# Mutating a minibinder against a STAS/SEC14 domain protein

The starting design is a helical minibinder of 67 residues, modelled against a STAS/SEC14 domain-containing protein from Alphaproteobacteria. Every structure and outcome described here is computed, and none comes from a binding measurement.

Target sequence: MPMRWTISHDERLVLATAEGPLGLLEIEAYFDALIVAGAQPYAKLFDGRSMDVRLTDDDVMAVGARMSAYVKDQQWTGGPAAFVVTTRANREFVKRFINLTASPRQAKIFQTLDEARAWLDEQKS

Starting design: MRDAYLTPEQIAYLRRAAREDPERGYRLFRRIFRVMSPRDIEEFYRVVIRSNPELRRLYRRFLAESR

Modelled complex:
């Protein structure tokens, strides 16, 4: 599977990794898992350094619209989200992804896991 | 909170899609509606569509084709 994740309720933390082709099915499965677990407000560390994005902006918009129903009903503010991506193409995609989903503005892009983890730790204080 | 289903950025995107390429805008509009219940669609109309002329046109088309 190109995408896998773990959800820690004790730490209120989601760790996700994407490797290879990342399409609509993979993203929807990830968001469905977060909804089922009640993990939308958790901190999220997304490692996308090896992802090959296969989503259009319309795909991202449709996913964001789907998530909006849950945000409205739950009054969730998403927790901080750190995205680890290194290529220009993946950085630009993540910027558009942030803009076109119902995610809060606590999202930031990093080149390394260590920087992302340090930033997430700072959000906890 | 009495927020719309979509954020202002998402609404602007959909409106822009509808203006720039009405057929693509309509296809996107239908994709959004496919995941919504009839009650969700009714609320989405009241909160988002009603105040946006471009979206009202797409909604009327949707109703006509869905009958």

The binder lies along a helical stretch of the target that is acidic at one end (D57, D58, D59), largely nonpolar in the middle (M61, A62, A65) and carries K72 farther along. From binder helix 2, R24 and R31 form salt bridges at the acidic end, L28 and I32 cover target M61, and V35 meets target R66. Binder helix 1 sets Q10 and Y13 against target M61 and L100. The binder's N-terminal loop adds contacts through Y5, L6 and T7, while E43 in helix 3 pairs with target K72.

Each trial mutates the incumbent, the best binder design so far, and is judged against it.

## Trial 1: R24K

Binder R24, in helix 2, rests against target D58 and forms a salt bridge with it. With lysine in its place, predicted affinity is far lower. The model finds no reliable bound arrangement, which suggests that positive charge alone cannot replace arginine's broad, hydrogen-bonding guanidinium group.

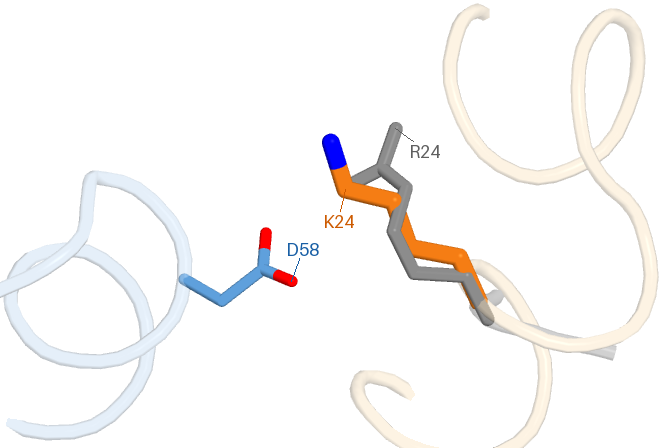
R24K beside target D58, with the old side chain in gray, the new one in orange and the target residue in blue. The close-ups each come from a single predicted structure, whose polar contacts are dashed; the description keeps to bonds found in a majority of the models.

## Trial 2: N52D

Binder N52 sits in a loop and has no lasting contact with the target. Changing it to aspartate is predicted to be harmless but brings no gain, so the starting design remains the incumbent. The new charge also finds no partner and probably lies too far away to matter.

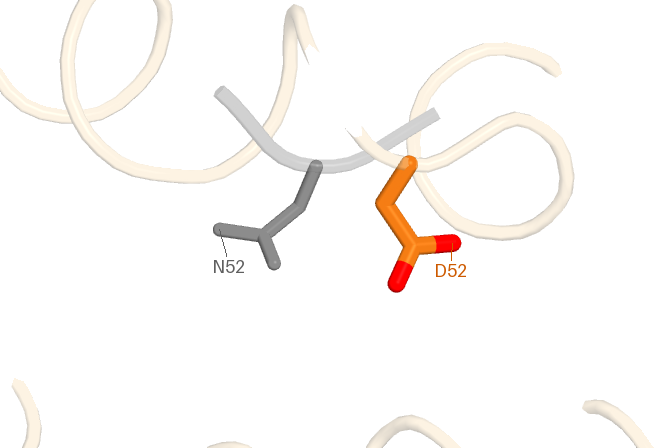
N52D, with no target residue near enough to be drawn.

## Trial 3: Y5G

In the binder's N-terminal loop, Y5 lies against target S68 and A69, and its backbone hydrogen-bonds to S68. Replacing it with glycine is computed to be favorable, and Y5G is carried forward. G5 only grazes target S68 and K72, and binder Q10 loses its packing against target L100, so the contacts do not explain the gain. Perhaps glycine's backbone freedom lets the loop settle more easily.

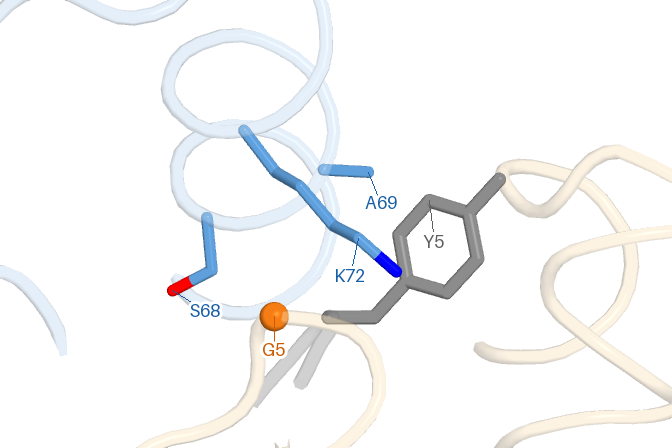
Y5G with target S68, A69 and K72.

## Trial 4: R24Y

Tyrosine replaces binder R24, the salt-bridge partner of target D58. By the model, this design is much less likely to bind, and it is dropped. No dependable complex emerges. A neutral ring cannot offset the aspartate's charge, which probably costs the binder an anchor.

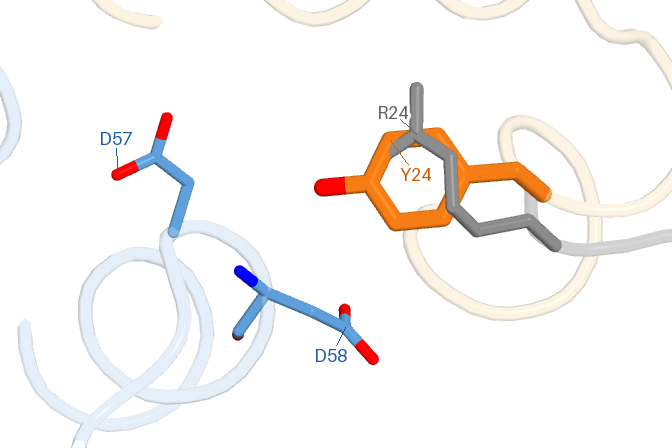
R24Y with target D57 and D58.

## Trial 5: R31L

Two turns along helix 2, binder R31 pairs with target D59 and leans on target A62. Leucine here is predicted to be very harmful, so arginine stays. The mutant cannot be placed on the target with confidence, plausibly because a short hydrocarbon has neither the reach nor the charge to engage D59.

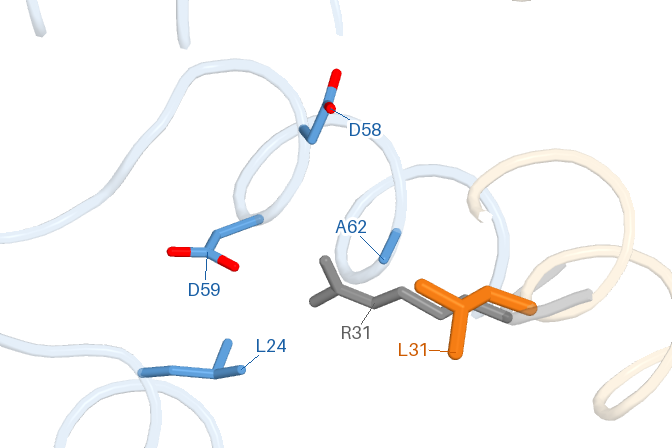
R31L with target L24, D58, D59 and A62.

## Trial 6: D40E

In the incumbent, D40 of binder helix 3 forms a salt bridge with target K72. Glutamate keeps the charge and adds one methylene. Predicted affinity is lower, and the mutation is set aside. E40 loses the bridge and lies near target D73, another acid, so the extra length seems to leave repulsion without the compensating attraction.

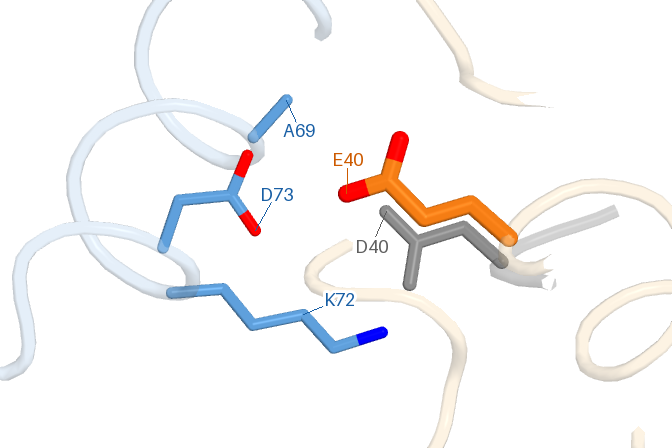
D40E with target A69, K72 and D73.

## Trial 7: I32V

Binder I32, in helix 2, touches target M61 and A65. Valine is likewise branched but one carbon smaller. The mutation is predicted to be helpful, making Y5G/I32V the incumbent. V32 touches only A65, while binder D40 gains packing against target K72. A smaller side chain may let the binder seat itself better along the target helix.

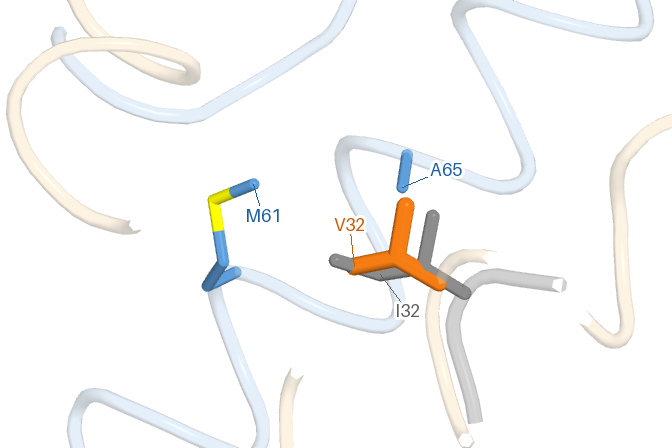
I32V with target M61 and A65.

## Trial 8: R24K

Lysine is tried again for binder R24, which still lies against target D58 and pairs with its charge. The exchange is computed to be unfavorable and is not kept. In this background K24 does make the salt bridge, but it lacks arginine's packing. The flat guanidinium group apparently supplies a fit that charge alone does not.

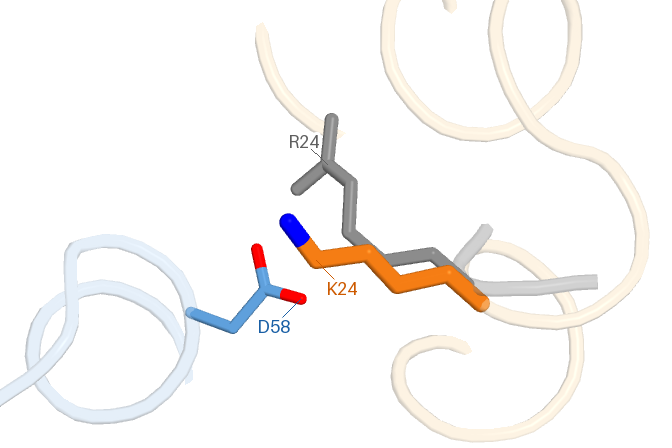
R24K next to target D58.

## Trial 9: L6F

Binder L6, in the N-terminal loop, now contacts target A65. With phenylalanine there, predicted affinity is essentially unchanged, and the incumbent keeps leucine. F6 reaches target M61 as well as A65. The site seems to have room for a larger nonpolar group without rewarding it.

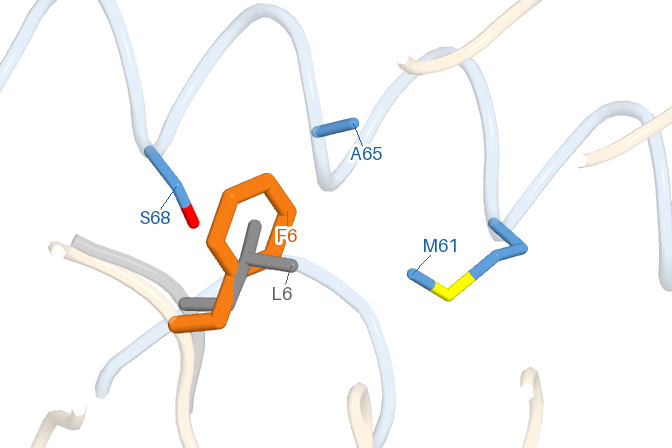
L6F with target M61, A65 and S68.

## Trial 10: S66N

Binder S66, in the loop at the C terminus, makes no persistent contact with the target. Asparagine is computed to be neutral and is not adopted. N66 is equally unengaged, as one might expect of a mild polar exchange away from the interface.

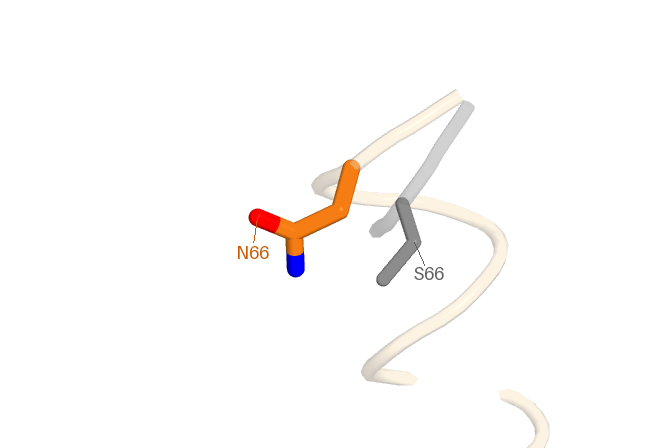
S66N, with no target residue within drawing distance.

## Trial 11: Y13H

From helix 1, binder Y13 touches target D57, D58, M61 and L100, and hydrogen-bonds to both the side chain and backbone of D58. Histidine makes the design far less likely to bind, by the model, so tyrosine stays.

H13 retains most of these contacts but loses the packing and backbone bond with D58. Binder Q10 also loses its bond to target S68, although binder T7 gains contact with target A102. The shorter ring probably cannot span the site as tyrosine does.

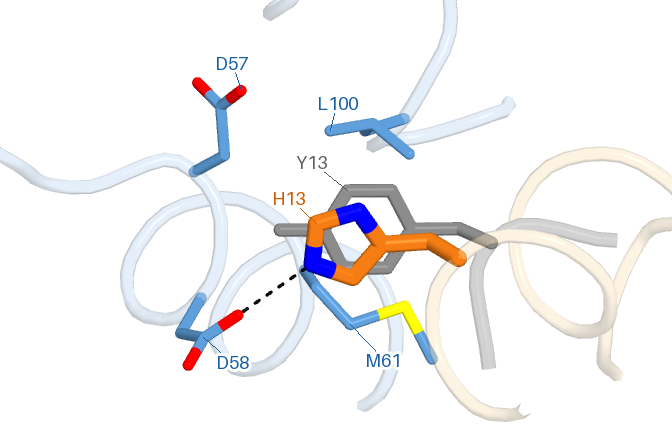
Y13H with target D57, D58, M61 and L100.

## Trial 12: Q10W

In the incumbent, Q10 of binder helix 1 nestles against target M61 and L100, hydrogen-bonding to target S68 and to the backbone of target G64 and L100. Tryptophan is predicted to be harmful and is rejected.

W10 keeps the packing but trades those bonds for one to the M61 backbone. Binder L6 shifts from target A65 to S68, binder T7 bonds to the backbone of target N99, and binder Y13 and R24 each lose part of their contact with target D58. The bulky ring appears to unsettle the surrounding interface.

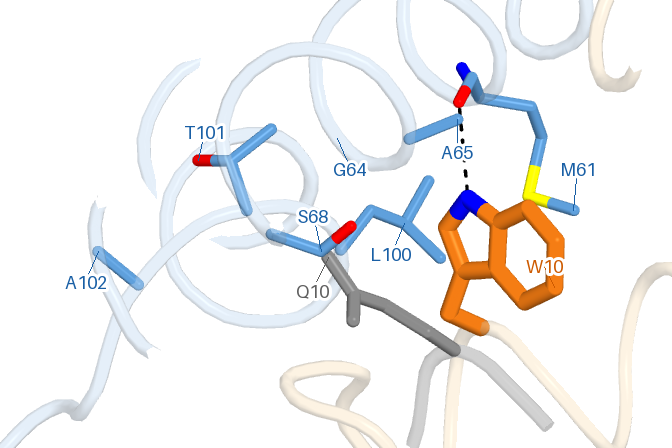
Q10W among target residues including M61, G64, S68 and L100.

## Trial 13: R31K

Lysine replaces binder R31, which bridges to target D59 and touches target A62. Predicted affinity is lower, leaving the incumbent as it is. K31 still meets A62 but forms no salt bridge, suggesting that pairing with D59 takes arginine's length and geometry.

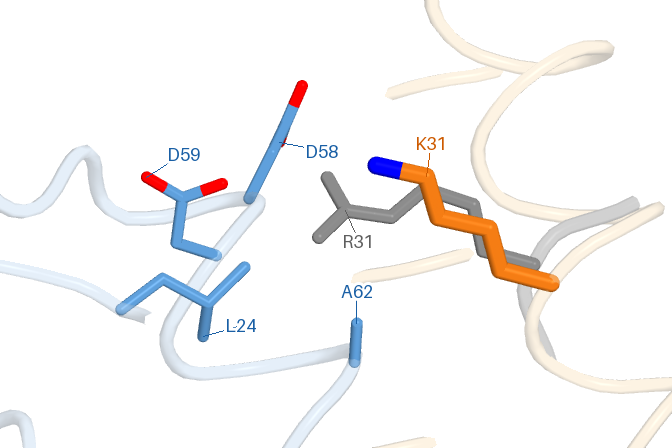
R31K with target L24, D58, D59 and A62.

## Trial 14: R24I

Binder R24, paired with target D58, becomes isoleucine. This is computed to be strongly unfavorable, and arginine is retained. I24 makes only glancing contact with D58. Losing both the charge and the close fit would explain why it fares worse than lysine does in the same incumbent.

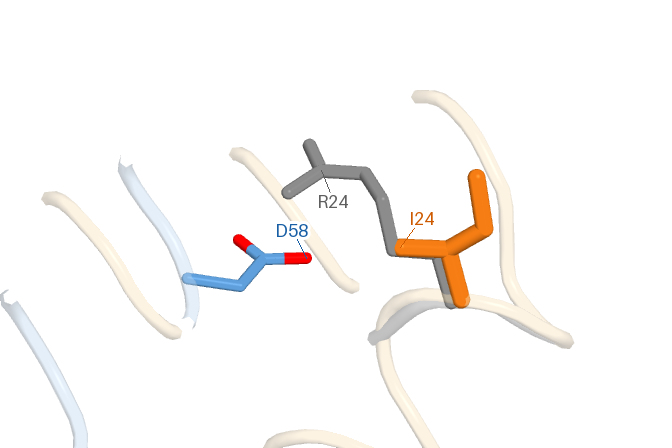
R24I beside target D58.

## Trial 15: Q10I

Isoleucine takes the place of binder Q10, which combines packing against target M61 and L100 with hydrogen bonds to target G64, S68 and L100. Predicted affinity falls steeply, and the mutation is discarded. The model settles on no trustworthy complex. A nonpolar side chain might suit M61 and L100, but it cannot make the amide's hydrogen bonds, a likely cause of the loss.

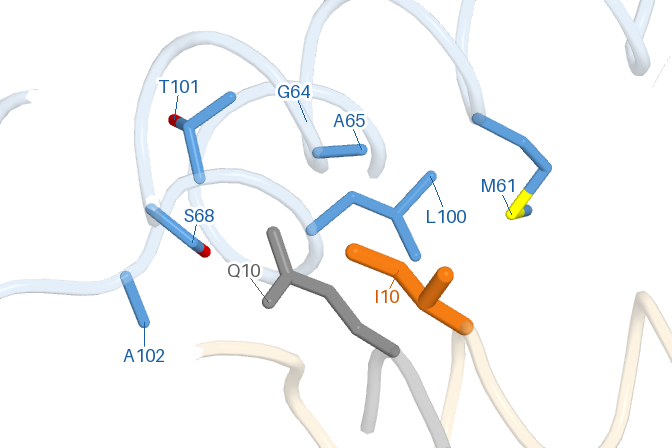
Q10I among target residues including M61, G64, S68 and L100.

## Trial 16: R31Y

Binder R31, the partner of target D59 and A62, is changed to tyrosine. The model rates the design much less likely to bind, and the incumbent stands. Y31 keeps the A62 contact and hydrogen-bonds to target E28, but the salt bridge is gone. Binder L28 moves from target D58 to A62, and binder V32 leaves target A65. The new bond seems a poor exchange for an ion pair that may position helix 2.

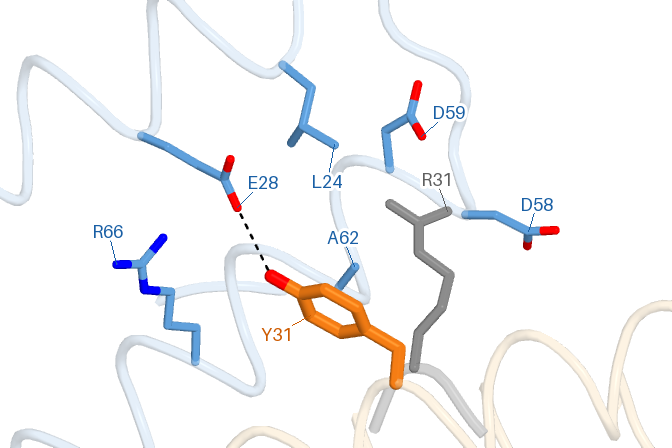
R31Y among target residues including E28, D59 and A62.

## Trial 17: Q10H

Histidine offers a polar ring in place of binder Q10, whose hydrogen bonds reach target G64, S68 and L100. The mutation is predicted to be severely harmful, so glutamine remains. The binder's placement is too uncertain for new contacts to be read. Polarity alone appears insufficient, perhaps because a rigid ring cannot put its donor and acceptor where glutamine does.

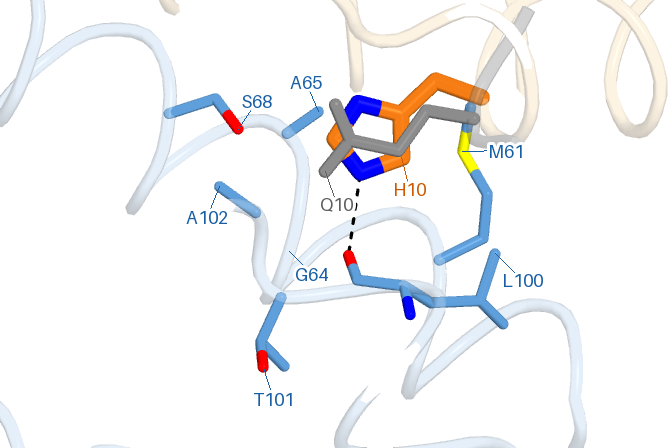
Q10H among target residues including M61, G64, S68 and L100.

## Trial 18: R31L

Leucine is tested again, now in Y5G/I32V, where binder R31 still engages target D59 and A62. Predicted affinity is far lower, and the mutation is dropped. L31 merely brushes A62, and binder V32 loses target A65, as it does with tyrosine at position 31. This supports the inference that a long, positive side chain helps keep helix 2 seated.

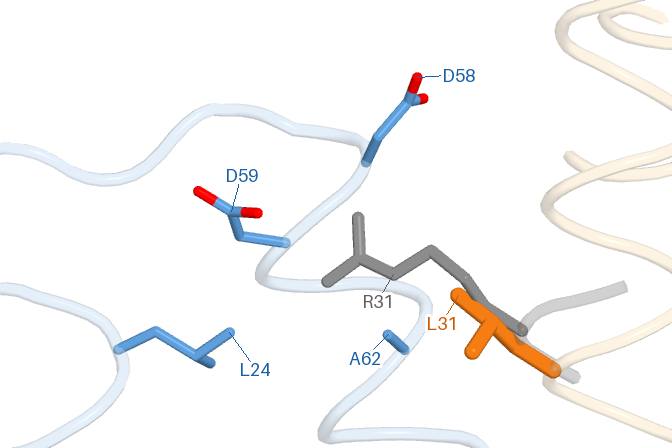
R31L near target L24, D58, D59 and A62.

## Trial 19: L6V

Valine shortens binder L6, the loop residue resting on target A65. The change is computed to be highly unfavorable, and leucine stays. V6 holds no stable contact with the target, and binder D40 loses its packing against target K72. Since phenylalanine is tolerated, the position probably needs at least leucine's reach.

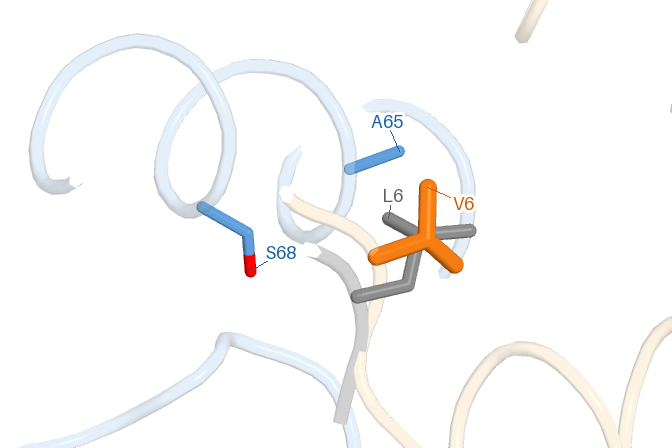
L6V with target A65 and S68.

## The final design: Y5G/I32V

The best design overall carries Y5G/I32V. Its predicted affinity is far higher than that of the starting design, and its interface is modelled with confidence.

Final design: MRDAGLTPEQIAYLRRAAREDPERGYRLFRRVFRVMSPRDIEEFYRVVIRSNPELRRLYRRFLAESR

Both retained mutations make a side chain smaller. In the final model, binder G5 makes the backbone hydrogen bond to target S68 that tyrosine originally made, binder V32 and V35 share target A65, and binder E9 touches target N99.

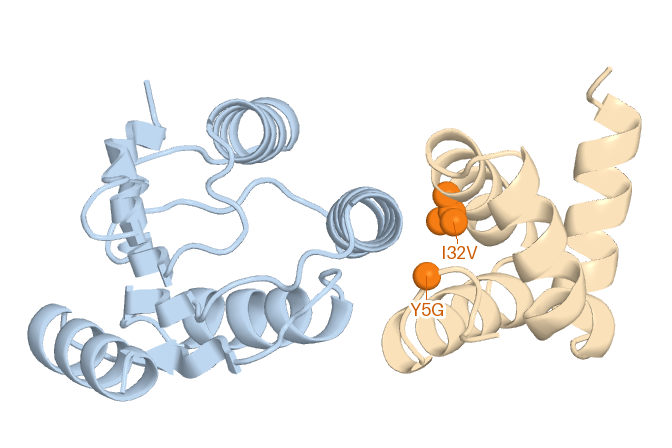
The whole final complex, with the target in pale blue, the binder in pale orange and the Y5G/I32V positions as orange spheres.

## What this target wants from a binder

The predictions favor arginine at binder positions 24 and 31, facing target D58 and D59. Lysine falls short at both, and the uncharged replacements tried are heavily penalized. They also favor binder Q10 and Y13, which combine packing against target M61 and L100 with hydrogen bonds that none of the tested substitutes is seen to reproduce in full.

Around target A65, the model prefers nonpolar side chains of particular sizes: leucine or phenylalanine over valine at binder position 6, but valine over isoleucine at 32. It prefers glycine to tyrosine at binder position 5, and aspartate to glutamate at 40, where the acid pairs with target K72 despite the nearby target D73. The mutations at binder positions 52 and 66, away from the interface, make little predicted difference.

By these predictions, a designer should avoid removing either arginine's charge, disturbing the hydrogen bonds of helix 1 or shortening binder L6. Even a mutation that preserves charge can lower predicted affinity when it alters reach or shape.